Mutating a minibinder against a 3-oxoacyl-[acyl-carrier protein] reductase

The surface this binder covers is an exposed strand with helices and loops on either side, part of the 3-oxoacyl-[acyl-carrier protein] reductase from Reinekea. The 80-residue binder lays its first strand along the target's and sets a helix on each flank.

Target sequence: MNLLREPIDVLLLSNVMRAGVAALVKSLASQLSPYGIRVNNIIPGLIATDRIATLDAARSARSGISIEAHREQVWAQIPAKRYGQPEEFANAATFLLSDAASYINGTGLVVDGGKMKSL

Starting binder: DLKKKILKIVKKAAKKKKKISVLVFLDDDEDDEEAEELAKAILKNLKKKGLDKKKRPLIIFRMINGDTIEPSDVFDDDDQ

Backbone model:
Amino acid sequence: MNLLREPIDVLLLSNVMRAGVAALVKSLASQLSPYGIRVNNIIPGLIATDRIATLDAARSARSGISIEAHREQVWAQIPAKRYGQPEEFANAATFLLSDAASYINGTGLVVDGGKMKSL
Amino acid sequence: DLKKKILKIVKKAAKKKKKISVLVFLDDDEDDEEAEELAKAILKNLKKKGLDKKKRPLIIFRMINGDTIEPSDVFDDDDQ
């Protein structure tokens, strides 16, 4: 279990790992499709979990600003101008797992309110 | 490695002749607590929609810097 990462190192590894995972998911989707198995991935943006609320409080205190001001700075970077809700992310994941997604195979779904600029 | 782990788990579930959907849960979060909350939200929603243990032909993985969380933490495919 990896508990700590350098911010720069994490971003670089995550970008490389994300591309590698997307390729793996495509490969598995193709290999397993003859057996009736679908393989997709899902990628959350900033979601309003209890953990992120704790981090918001710590980060605002460290910066010497109100938690509201901190959140406004974070939300400004998100086209939807808010956090997503755990239920919103869960609905997207449930859809991919359901029969409603029966013709969706080998794709990645980004659930981030438009924050991610690259594919 | 990760592909081998995923294939092993999927092949085991396929031997039970269940229709399977696999979801790879990828995030770049530095903190396992956030990822666990999201995984629990998915499981709660699956249960609400009637896709719980007895109807769950589903495998969910979480990626943490190349490591995989075992499906038993977020997936229970046999409760008999």

Every structure and outcome here is computed, with nothing measured at the bench. Each round mutates the working design, the best binder so far, and is judged against it.

Are S21L, E33D and E37R together neutral for predicted binding? No, they are detrimental. On the first strand, Leu21 cannot make serine's hydrogen bonds to target Arg38 and the Leu97 backbone. On the second helix, the shorter Asp33 loses the salt bridge to target Arg51, and Arg37 loses glutamate's hydrogen bonds to the backbone of target Asp50 and Arg51. Any of these losses could be responsible.

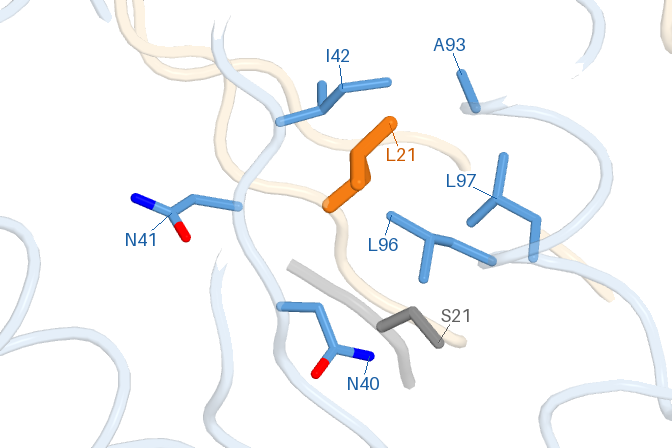
S21L near target Asn40 and Leu97, with the old binder laid onto the new pose, the old side chain gray, the new one orange and target residues blue. These views use one predicted model apiece and draw its polar contacts as dashes; the discussion ignores those that don't recur across predictions.

Do V24L and F25M make a better predicted binder? Yes, and both are kept. Leu24 preserves the strand's backbone hydrogen bonds to target Asn40 and Ile42, while Met25 stays against target Phe89 and trades Pro44 for Ile42. Flexible methionine may fit this hydrophobic patch more easily than a rigid ring.

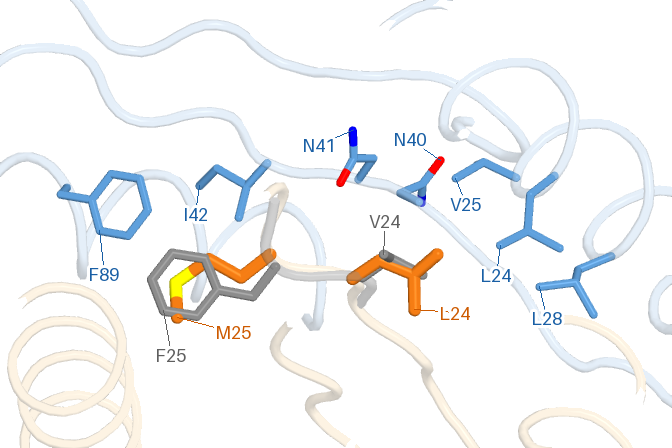
V24L and F25M with target Asn40, Asn41, Ile42 and Phe89.

Do L23M, E37K and I60S undermine the working design's modelled binding? Yes, severely. Met23 loses leucine's contact with target Leu96, and Lys37 still lies against the target's 49–51 stretch but without hydrogen bonds. Position 60, on the second strand, has no lasting target contact before or after, so serine may instead weaken the binder's own packing.

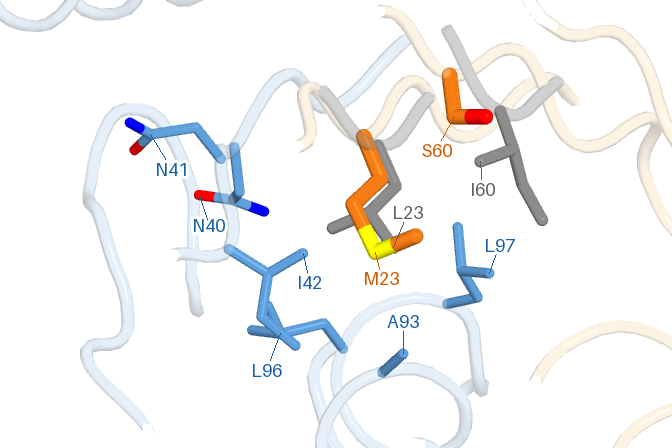
L23M and I60S with target Ile42, Ala93, Leu96 and Leu97.

Would I20Q, L24N and L38W make predicted binding worse or better? Much worse, and the binder can no longer be placed reliably. Ile20 had touched target Ile37, Leu24 had paired with the target strand, and Leu38 had nestled among target Pro44, Ile47, Thr49 and Phe89. Two hydrophobic side chains turning polar and another growing bulky could well spoil the fit.

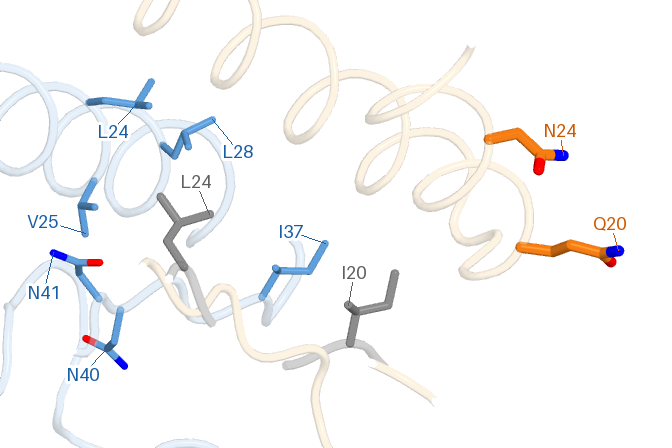
L24N and I20Q, laid onto the earlier design's pose, near target Leu28, Ile37 and Asn41.

Are I20V, S21Q, L26S and L46A a neutral set in the prediction? No, they are beneficial, and all enter the working design. Ser26 gives up leucine's packing on target Val21 but adds backbone and side-chain hydrogen bonds to Asn41, plausibly securing the strand's end. Val20 still meets target Ile37, while Gln21 and Ala46 only graze the target. As the binder shifts, its Leu24 reaches target Leu28. No single mutation can claim the gain.

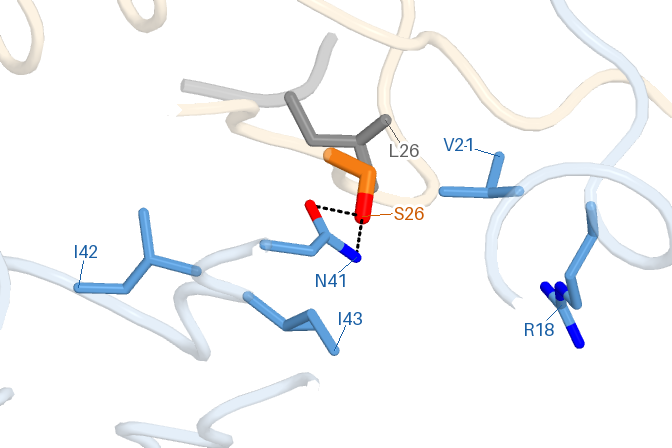
L26S beside target Val21, Asn41 and Ile42.

Do I6M and V22W improve expected binding? No, it gets far worse. Met6, on the first helix, keeps target Leu28 and adds Leu13. Trp22 keeps valine's contacts with target Ile37 and Val39 and even gains backbone hydrogen bonds. Yet the binder moves and its Leu24 leaves target Leu28, suggesting that the large ring crowds this spot.

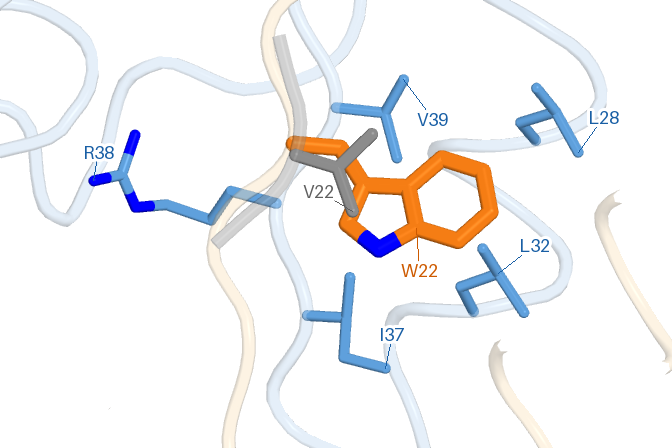
V22W among target Leu28, Leu32, Ile37 and Val39.

Do L2I, E36D and E37P undercut the modelled binding? Yes, they do. Ile2 exchanges target Leu24 for Leu13, and Asp36 only brushes target Leu12. Pro37 loses glutamate's hydrogen bonds to the target's Asp50 and Arg51 backbone. Proline also tends to disrupt helices, which may be why binder Leu38 parts from target Thr49.

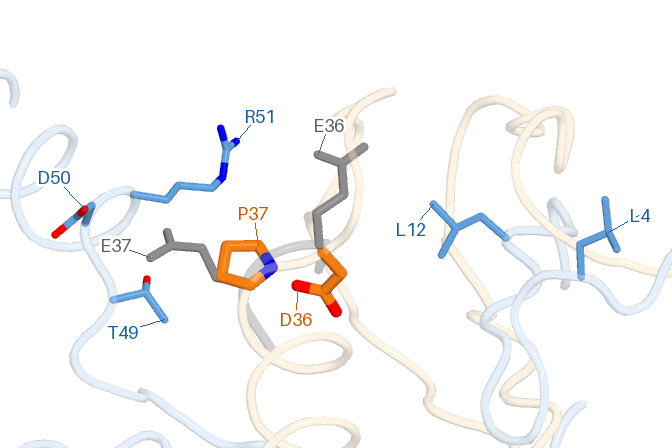
E37P and E36D with target Leu12, Thr49, Asp50 and Arg51.

Would V22F, I59N, F61M and M63Y hurt predicted binding or help it? They hurt it badly. Phe22 retains target Ile37 and Val39, but the binder shifts and its first helix loses contacts with target Leu24, Ser27 and Leu28. On the second strand, Asn59 and Met61 offer the target little, and Tyr63 drops methionine's contacts with target Val16 and Leu24. As with tryptophan, a ring at 22 may be too large.

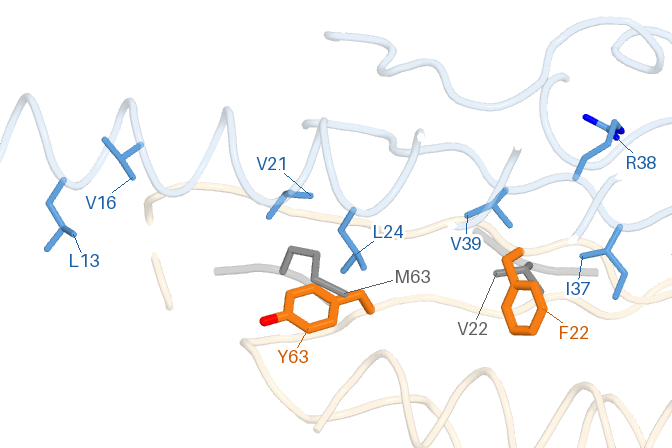
V22F and M63Y with target Val16, Leu24, Ile37 and Val39.

Do L24V, F61Y and M63K leave computed binding unchanged? No, they weaken it. Val24 keeps the backbone pairing but touches target Val25 in place of Leu28 and Asn41. Tyr61 picks up target Val21, and Lys63 moves from target Val16 and Leu24 to Met17. The result fits a preference for leucine's longer reach, though a charge at 63 could also be costly.

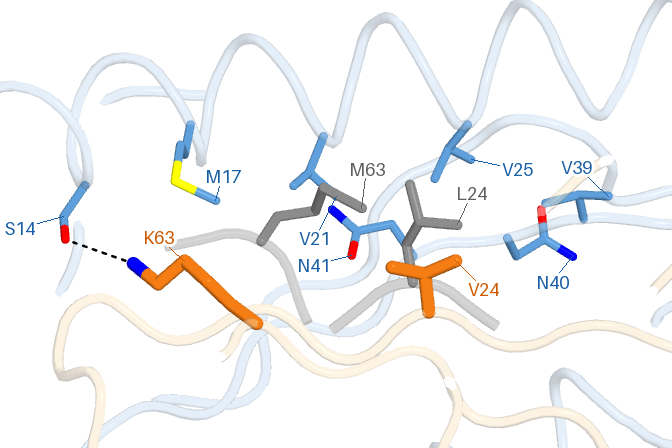
L24V and M63K near target Met17, Val25 and Asn41.

Do S26N, L58I and M63F yield a better predicted binder? No, it is about the same, so they are not kept. Asn26 loses serine's hydrogen bonds to target Asn41 but touches Val21 and stays paired with Ile42. Ile58 loosens from target Leu97, while Phe63 covers target Val21 and Leu24. Gains and losses may cancel, so the bonds to Asn41 look replaceable.

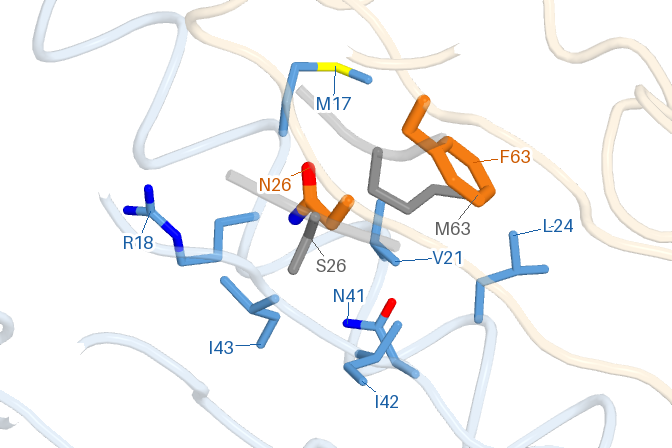
S26N and M63F with target Val21, Leu24, Asn41 and Ile42.

Do L2I, D29S and F75S erode the working design's predicted binding? No, they build on it and are carried forward. Ile2 mostly withdraws from target Val16 and Leu24, and loop positions 29 and 75 have no stable target contact either way, so their own contacts do not explain the gain. Elsewhere, binder Ser26 reaches target Ile43 and binder Glu34 hydrogen-bonds to target Thr49. L2I also appeared in an unfavorable set, a reminder that a group's outcome need not reflect each member.

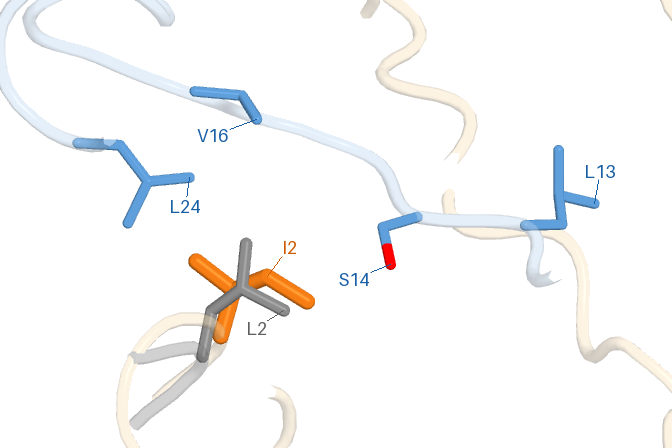
L2I near target Val16 and Leu24.

Would L24A, K48W and D77S lower or raise expected affinity? They lower it. Ala24 keeps the strand pairing but is too short to touch target Leu28. Trp48, on the second helix, forfeits lysine's salt bridge to target Glu87, while position 77 stays off the interface. Either loss offers a likely reason.

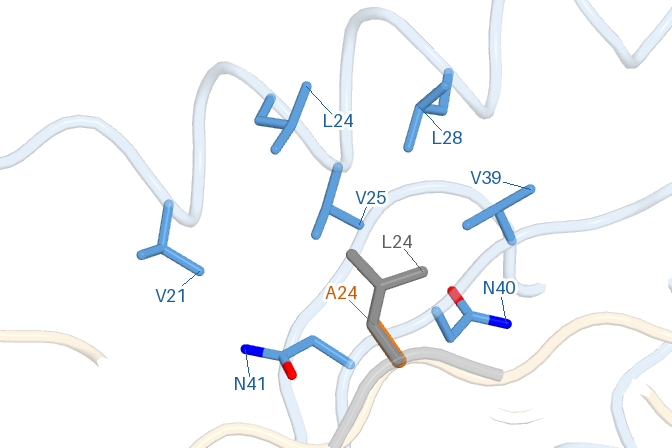
L24A with target Leu28, Asn40 and Asn41.

Are S26G, N45S, A46L and M63F neutral for modelled binding? No, they are harmful. Gly26 keeps its backbone bonds but has no side chain to engage target Asn41 or Ile43, and may loosen the strand. Ser45 still hydrogen-bonds to target Asn91 and Thr94 but loses the bond to the Ala90 backbone. Extra packing, by Leu46 on target Thr94 and Leu97 and by Phe63 on target Leu24, apparently does not compensate.

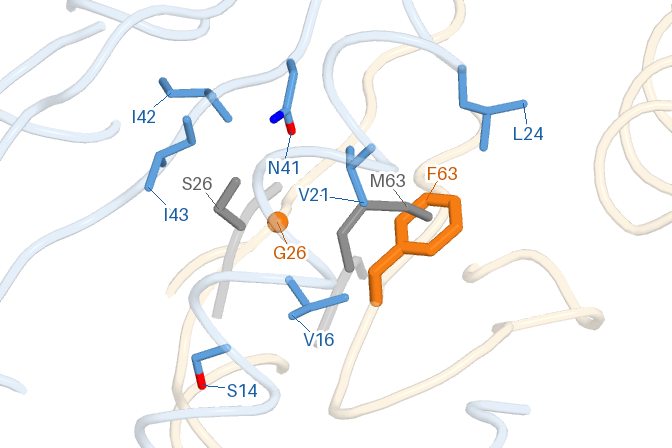
S26G and M63F with target Val21, Leu24, Asn41 and Ile43.

Do K3M, L51Y, F61G and R62F strengthen predicted binding? No, it weakens. Met3 preserves the first helix's packing but loses lysine's hydrogen bond to target Ser27, and Tyr51 keeps leucine's partners, target Thr94 and Ser98. Gly61 pairs with the backbone of target Leu11 and Leu13, and Phe62 settles against target Leu13, Val16, Val21 and Leu24. These new contacts may come at a cost to the binder's fold, since glycine replaces a large hydrophobic strand residue.

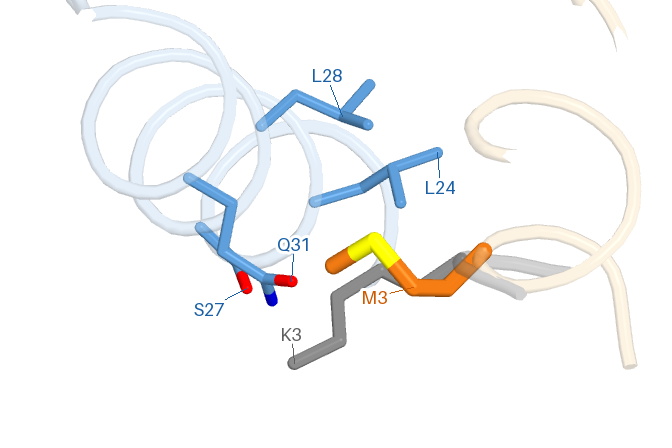
K3M beside target Leu24, Ser27 and Leu28.

Do I6A, L43F, I59F and R62Q compromise the computed binding? Yes, greatly. Ala6 still touches target Leu28, though with less side chain, Phe43 gains target Ile8, and positions 59 and 62 remain peripheral. The binder shifts, pulling its Val22, Leu24 and Ser26 off target Ile37, Leu28 and Ile43 respectively. The damage may therefore be indirect, through repacking within the binder.

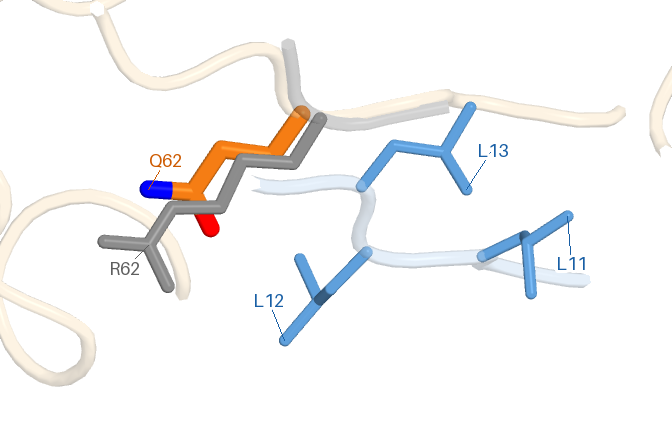
R62Q near target Leu11, Leu12 and Leu13.

Would M25V, I42Y, L43K and G66K make the predicted interaction weaker or stronger? Weaker. Val25 keeps target Ile42 and Phe89 and adds Pro44, but the bulkier Tyr42 leaves target Phe89 for Leu97. Lys43 meets target Ile8, and Lys66 has no persistent contact. Binder Ser26 also loses its backbone bond to target Asn41, hinting that changes in the second helix disturb the strand.

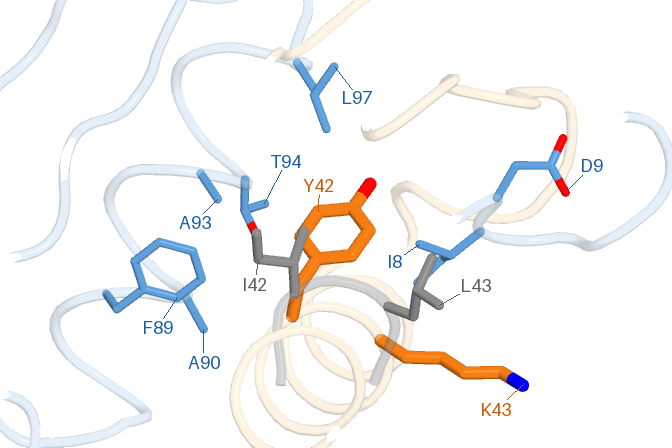
I42Y and L43K with target Ile8, Phe89, Ala93 and Leu97.

The best design overall carries L2I, I20V, S21Q, V24L, F25M, L26S, D29S, L46A and F75S. It is predicted to bind far better than the start, with a confidently modelled interface.

Final binder: DIKKKILKIVKKAAKKKKKVQVLLMSDDSEDDEEAEELAKAILKNAKKKGLDKKKRPLIIFRMINGDTIEPSDVSDDDDQ

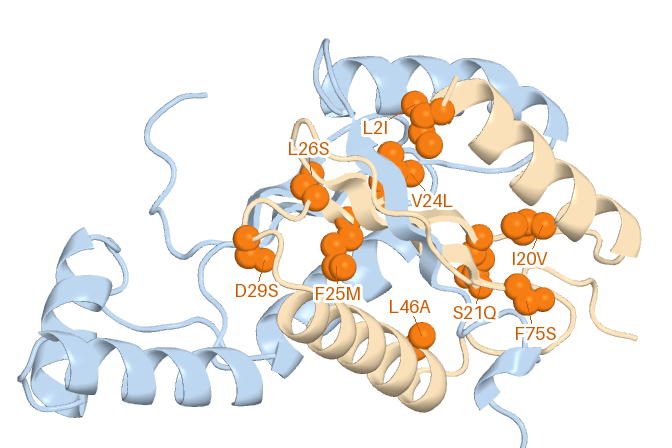
The final complex, with the target pale blue, the binder pale orange and side chains that differ from the start as orange spheres.

So what does this target want? With mutations tested only in groups, the preferences are inferences. The predictions favor a binder strand paired with target Asn40 through Ile42, carrying compact valine at 22, leucine at 23 and 24, methionine at 25 and a small polar residue at 26. On one flank, binder Ile6, Leu7 and Val10 join Leu24 in covering the hydrophobic patch of target Leu28 and Leu32. On the other, the aliphatic binder residues Leu38 and Ile42 cover target Phe89.

Around that core, the predictions favor acidic binder residues at 31, 33, 34 and 37 facing target Thr49 through Arg51, Asn45 bonding to target Asn91 and Thr94, and Lys48 opposite target Glu87. They argue against aromatic rings at binder position 22, shorter or polar side chains at 24, and basic residues or proline at 37. Be wary, too, of new peripheral contacts that come with a loosening of the central strand's fit.